Editing a nanobody against a Spirosomataceae toxin

The starting design is a nanobody that sits across a strand and neighbouring helices of its target, a toxin from Spirosomataceae. Every structure here is computed, and every statement about binding is inferred from those predictions, with nothing measured.

Target sequence: MYELRVTQSAIQDITEILIYTLLEFGENQSKKYENQIDEHIRSIGINPFIGHSRIDIPKECLALPFGGHVLVYKIENSTIFILRVLNQRMDFLNLF

Starting nanobody: QVQLQESGGGLVQAGGSLRLSCAASGTTSSLNAMGWYRQAPGKEREFVATIDRSGLRLYADSVKGRFTISRDNAKNTVYLQMNSLKPEDTAVYYCAVSKGGLLAIILGYVYWGQGTQVTVSS

Predicted starting complex, target first:
Amino acid sequence: MYELRVTQSAIQDITEILIYTLLEFGENQSKKYENQIDEHIRSIGINPFIGHSRIDIPKECLALPFGGHVLVYKIENSTIFILRVLNQRMDFLNLF
Amino acid sequence: QVQLQESGGGLVQAGGSLRLSCAASGTTSSLNAMGWYRQAPGKEREFVATIDRSGLRLYADSVKGRFTISRDNAKNTVYLQMNSLKPEDTAVYYCAVSKGGLLAIILGYVYWGQGTQVTVSS
Repeated sequence: MYELRVTQSAIQDITEILIYTLLEFGENQSKKYENQIDEHIRSIGINPFIGHSRIDIPKECLALPFGGHVLVYKIENSTIFILRVLNQRMDFLNLF
Repeated sequence: QVQLQESGGGLVQAGGSLRLSCAASGTTSSLNAMGWYRQAPGKEREFVATIDRSGLRLYADSVKGRFTISRDNAKNTVYLQMNSLKPEDTAVYYCAVSKGGLLAIILGYVYWGQGTQVTVSS
């Protein structure tokens, strides 16, 4: 069984996404997207190998896309580190 | 509605251990995630750890494997085992519970306990 850790950057990323969704699309859509994020984090915790490597992120990291965003995380031993939640359209090469 | 009773805080020397407990009572059938926050003097309240009803655990990176969260679903009780305590762990520790998943705890969409003081002397 894996345990999860979350960085402060990832918490900030999620907060900004949900604020944007609330302001642009309203409370119902923000809540639905919150549940979607929660479900994907939970899925990583159950099986962290559902993400995939990408040339534009560090080689120790995996990416799991959902909606218009990408969860970026890594695995060390039995611990999963949720590092960032980034907009799918961003240039990832300059973020890491 | 939901009442939270925290216990286990106190004064301990650096390197020591404490085990916090928080029992939820009242309308508890819809509770899912449970967890802990802390607030050091002069700082904002910060997320520490959360565990959902299935036992999946999530920690703030700042506690770096020194803390272990667990729960007893039959007792609606969440625990925080704190080992290798440092003076910077000195804070009021708050129980947090939610009808939502782990993310609800991280975002602070929670019922709050009243807090229990942990003081780590050097």

Numbering runs sequentially along each chain, not by an antibody scheme. The binder's R57, Y59 and D61 form backbone hydrogen bonds with the target strand at L4 and V6, while binder F47, L56 and L58 lay their side chains against it. Binder D52 and S54, in CDR2, engage target R42, and CDR3 covers the helical surface around target I11, I14, E34, I37 and D38. Each variant is made from the best design so far, the incumbent, and compared with it.

The first variant is L56D/I106L. In CDR2, L56 rests against target L4 and R42, and in CDR3, I106 touches target I11. The predicted effect is strongly negative. D56 forms a salt bridge with R42 but leaves L4, and L106 still meets I11. Backbone hydrogen bonds to target L4 and D38 also disappear. A new charge pair may be poor compensation for uncovering a hydrophobic residue, although either edit could contribute.

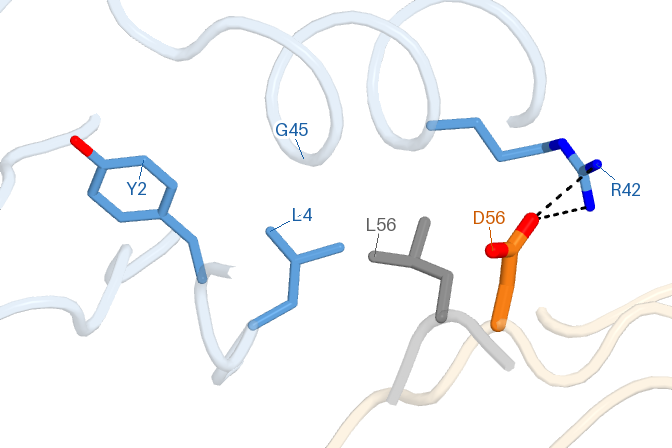
L56D is shown with target Y2, L4, R42 and G45, with the old side chain gray, the new one orange and target residues blue. Here and below, any dashes link polar atoms that lie close in one sampled model; the discussion ignores those that don't recur across predictions.

D52W/Y59W replaces the aspartate paired with target R42 and the CDR2 tyrosine lying against target E3. This variant is predicted to bind worse. W52 leans on R42 without a charge pair, and W59 keeps the backbone bonds while hydrogen bonding to E3. Binder R57 gains a salt bridge to E3, but Y109 leaves target E34. The bulky indoles may fit less comfortably, though the contacts single out neither.

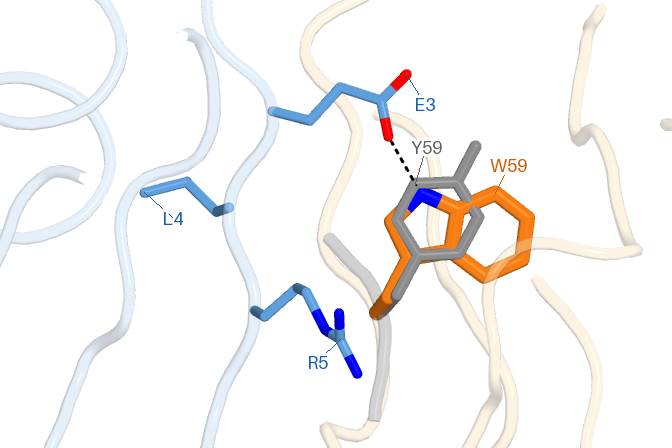
Y59W is shown with target E3, L4 and R5.

S54N/L58F/Y109W changes the serine hydrogen bonded to target R42, the leucine against target L4 and V6, and the CDR3 tyrosine on target E34. It is expected to reduce affinity sharply. The model cannot place the nanobody reliably, so there are no new contacts to read. All the replacements are larger, which makes crowding a possible cause.

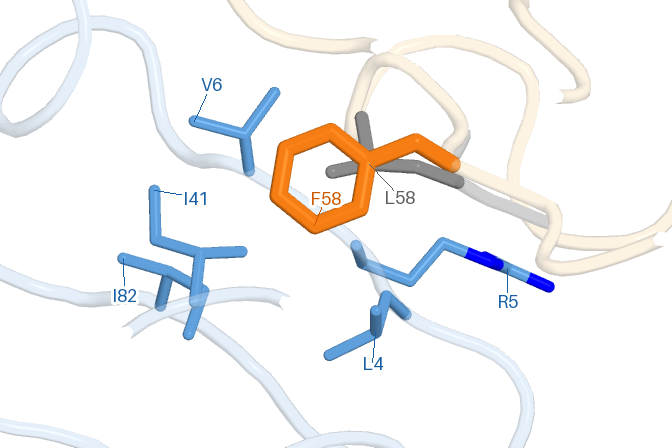
L58F is shown with target L4, R5, V6, I41 and I82.

D52N/L56I neutralizes the partner of target R42 and moves the branch point of the leucine touching target L4 and R42. The predicted effect is negative. N52 only grazes R42, and I56 keeps R42 but no longer reaches L4, which also loses its backbone bond to binder R57. As with aspartate at 56, leaving L4 uncovered may be part of the cost.

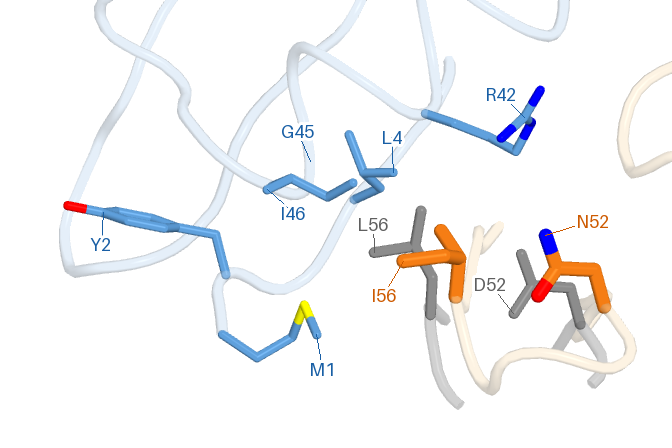
L56I and D52N are shown with target M1, Y2, L4, R42, G45 and I46.

S29D/I106V alters a CDR1 serine with no lasting target contact and shortens the isoleucine on target I11. The variant is predicted to bind better and becomes the incumbent. D29 stays off the target, V106 still touches I11, and binder L58 adds contact with target R5. The smaller valine may let CDR3 settle more easily, but an indirect effect of D29 cannot be excluded.

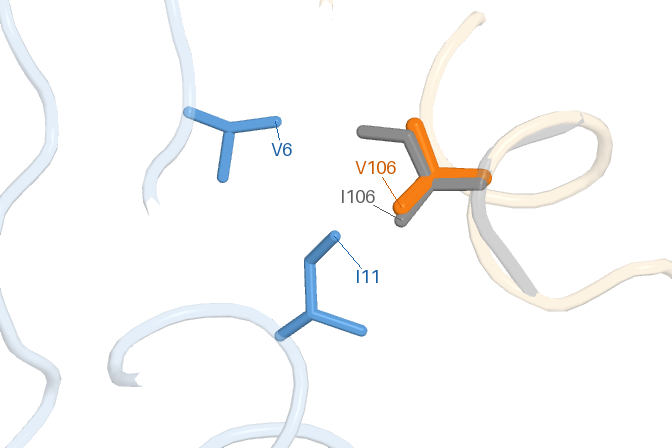
I106V is shown with target V6 and I11.

In R57K/A104S/Y109R, the old residues are the arginine whose backbone bonds to target L4, a CDR3 alanine that skims target E34, and the tyrosine resting on E34. Predicted binding is about the same, so the incumbent stays. K57 retains the backbone bond, which needs no particular side chain, and S104 remains peripheral. R109 forms a salt bridge with E34, yet the variant gains nothing overall, perhaps because pairing charges means giving up their water.

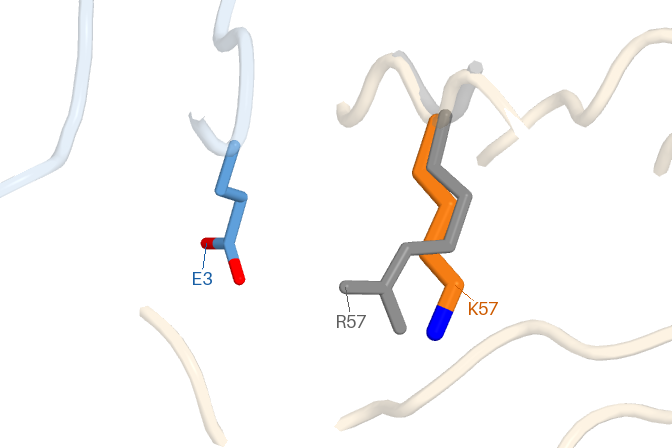
R57K is shown with target E3.

S30G/G55L/Y109R combines the same replacement of the tyrosine on target E34 with edits at CDR1 and CDR2 positions that make no regular target contact. The predicted effect is neutral, and the edits are not kept. G30 and L55 remain outside the interface, while R109 again pairs with E34. Seeing this in different company suggests that the salt bridge is worth about as much as the tyrosine contact.

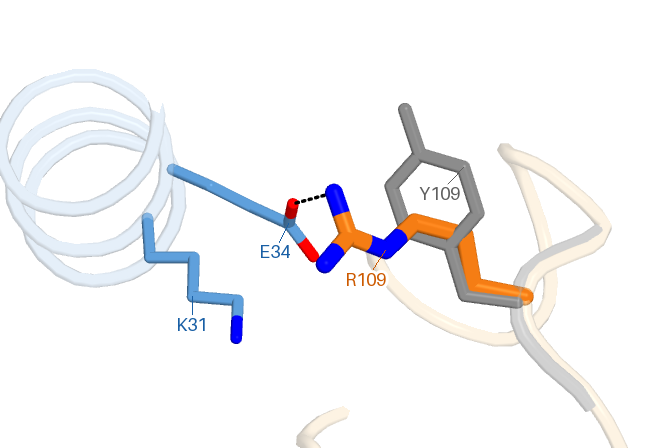
Y109R is shown with target K31 and E34.

Y59W/L103A enlarges the tyrosine beside target E3 and trims the CDR3 leucine nestled among target I14, E34, I37 and D38. This design is predicted to bind much worse. W59 preserves the contact with E3 and the backbone bonds, but A103 loses I14 and scarcely reaches the others. An emptied hydrophobic site is the likeliest explanation, though W59 may share the blame.

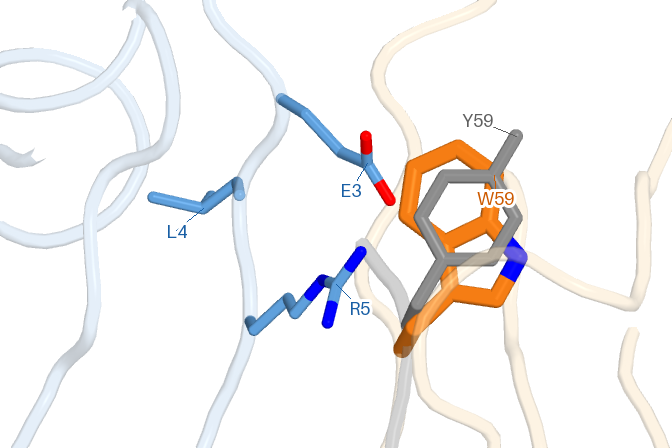
Y59W is shown with target E3, L4 and R5.

G101D/V106L changes a CDR3 glycine that brushes target D38 and the valine on target I11. It is expected to reduce affinity. D101 puts a negative charge right beside D38, and L106 keeps I11, while binder contacts with target G45, E34 and the L4 backbone are lost. Repulsion between the carboxylates is plausible, but leucine at 106 has now appeared in two weaker predictions and may also fit poorly.

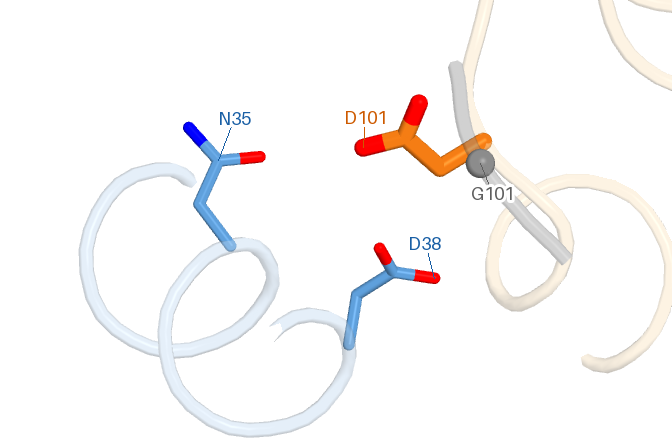
G101D is shown with target N35 and D38.

L56F/Y109R edits the leucine that by now touches target L4, R42 and G45, along with the tyrosine on target E34. The predicted effect is positive, making this the new incumbent. F56 covers the same patch and R109 pairs with E34. In the binder framework, F47 reaches target I11, and D61 gains target T7 and a salt bridge to target R5. The variant advances even though binder R57 and L103 lose backbone bonds and L103 slips off target I14. Since Y109R brought no net gain earlier, the broad ring of F56 is the likelier contributor, although it is not tested alone.

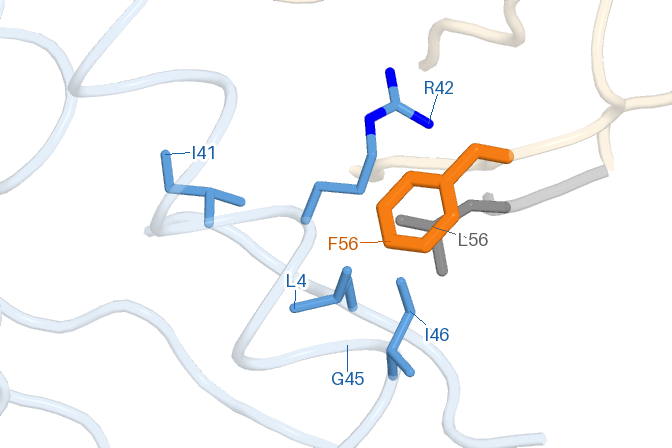
L56F is shown with target L4, I41, R42, G45 and I46.

L31I/A33S makes conservative changes to CDR1 residues that lie clear of the target. Expected affinity is essentially unchanged, and the incumbent stands. Neither new side chain finds a stable contact, consistent with this loop having little direct part in the interface.

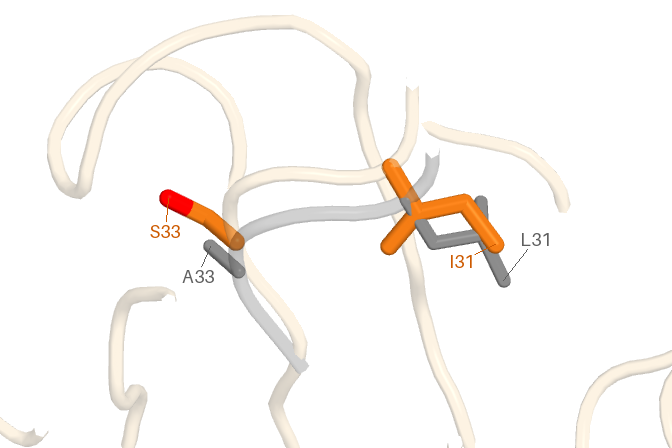
L31I and A33S are shown, with no target residue near enough to draw.

S30G/D52L/R109N changes a noncontacting CDR1 serine and removes the binder's salt bridges to target R42 and E34. The variant is expected to enhance affinity and takes over as incumbent. G30 and N109 have no persistent contact, and L52 only brushes R42. In CDR3, however, L102 now lies against target D38 and R42, and L103 regains target I14. Closer seating of this loop may outweigh the lost charge pairs. No single edit can be credited, but the result cautions against blaming the earlier D52 variants simply on a missing salt bridge.

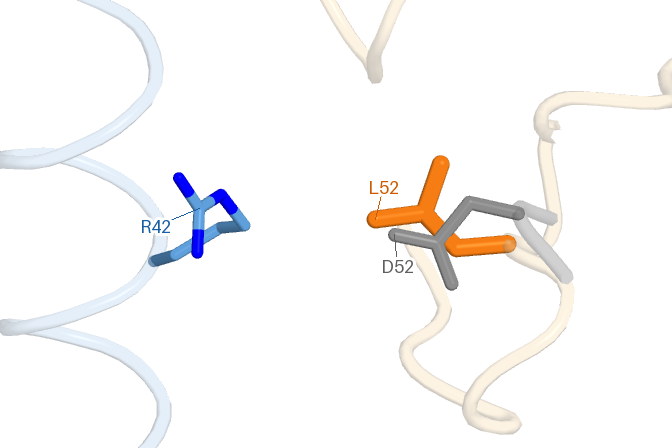
D52L is shown with target R42.

G101R/A104V/L107F enlarges the CDR3 glycine near target D38, the alanine near target E34, and a leucine that has shifted from E34 to target T15. The predicted effect is strongly negative. No dependable binding geometry emerges. Arginine might seem suited to D38, but the added bulk or the loss of glycine's flexibility could disturb the loop.

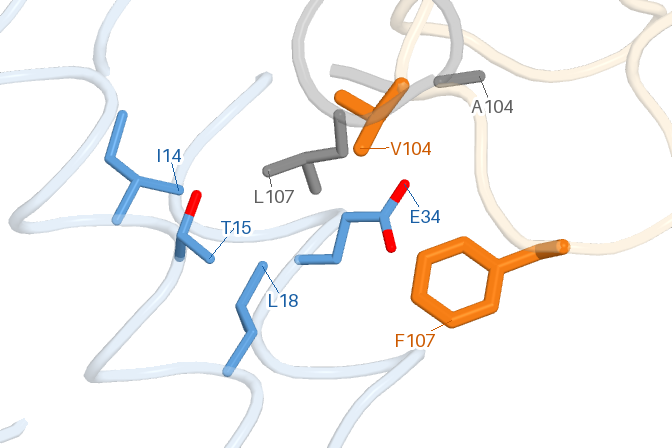
L107F and A104V are shown with target I14, T15, L18 and E34, with the variant laid onto the earlier design's pose.

L102H/L107N puts polar residues in place of the leucine against target D38 and R42 and the leucine on target T15. This variant is predicted to bind far worse. Its placement on the target is too uncertain to assign contacts. Removing nonpolar surface at both positions may undermine the seating of CDR3.

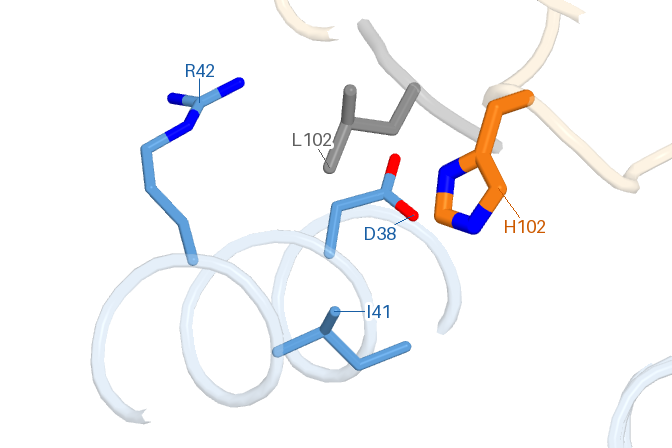
L102H is shown with target D38, I41 and R42.

L102K/L107Y revisits those leucines, on target D38 and R42 and on target T15 respectively, with a charged chain and an aromatic ring. A large drop in affinity is expected, and again the model finds no convincing arrangement. Lysine could pair with D38, but it would also approach the positive R42. Tyrosine may be too large, and the two effects cannot be separated.

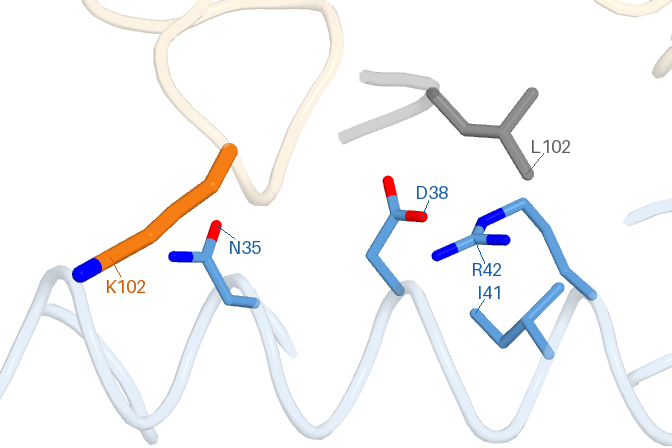
L102K is shown with target N35, D38, I41 and R42, with the variant laid onto the earlier design's pose.

L58N/L103F/L107N replaces the leucines on the target strand at L4, R5 and V6, among target I14, E34, I37 and D38, and on target T15. The predicted effect is strongly negative, with no trustworthy complex to inspect. Asparagine gives up hydrophobic contact and phenylalanine may overfill the site at 103, but the edits disturb too much at once to rank their costs.

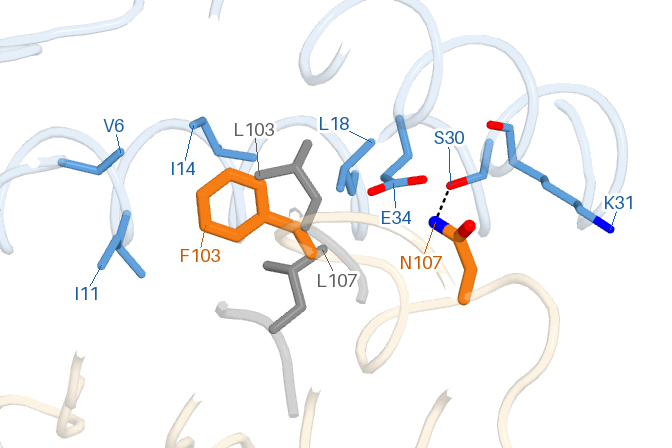
L103F and L107N are shown with target V6, I11, I14, L18, S30, K31 and E34.

F56M/L58F changes the ring over target L4, R42 and G45 and the leucine along target L4, R5 and V6. It is predicted to bind much worse. M56 keeps the same partners, while F58 loses R5. Farther away, binder F47 leaves target I11, D61 leaves target T7, and L102 no longer rests its side chain on target D38. A ring at 58 may push the nanobody out of position, in keeping with the earlier L58F variant, though methionine may also fill its site less well.

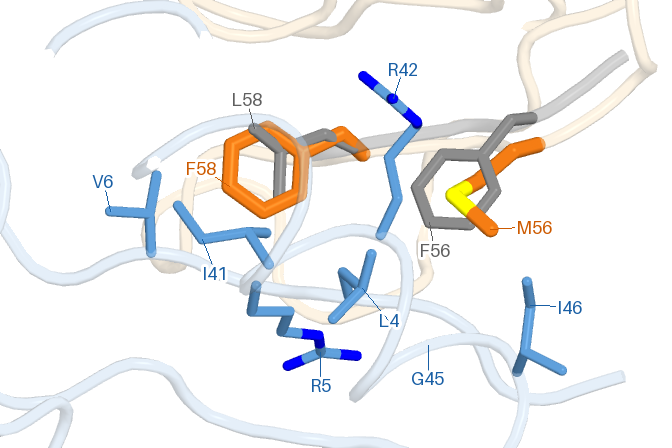
F56M and L58F are shown with target L4, R5, V6, I41, R42, G45 and I46.

The best design overall is the incumbent established by S30G/D52L/R109N. Relative to the start it carries S29D/S30G/D52L/L56F/I106V/Y109N. It is predicted to bind far better than the starting nanobody, and its interface is modelled with confidence.

Final nanobody: QVQLQESGGGLVQAGGSLRLSCAASGTTDGLNAMGWYRQAPGKEREFVATILRSGFRLYADSVKGRFTISRDNAKNTVYLQMNSLKPEDTAVYYCAVSKGGLLAIVLGNVYWGQGTQVTVSS

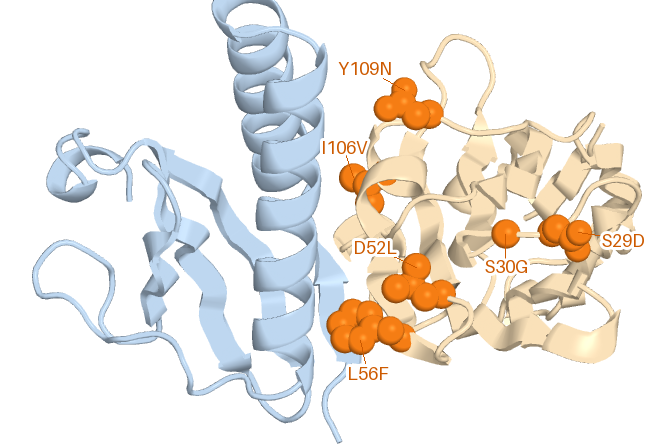
The whole final complex is shown with the target pale blue, the binder pale orange and the side chains that differ from the start as orange spheres.

For this target, the predictions favor backbone pairing along the strand, supported by well-fitted hydrophobic side chains. Binder Y59 and D61 supply the hydrogen bonds to target L4 and V6, and D61 also pairs with target R5. Binder F47 covers target V6 and I11, leucine suits position 58, and phenylalanine is preferred at 56, spanning target L4, R42 and G45. On the helices, the predictions favor leucines at binder 102, 103 and 107, with the first two bonding through their backbones to target D38, and a compact valine at 106 against target I11.

They disfavor variants that shrink or enlarge L103, put a ring at 58 or 107, introduce polar residues in place of the interface leucines, or give G101 a charged side chain, although all of these were tried alongside other edits. The CDR1 changes tested are tolerated, and the salt bridges from binder 52 and 109 are dispensable. Even around the target's charged E34, D38 and R42, the predictions favor close nonpolar fit over additional charge pairs.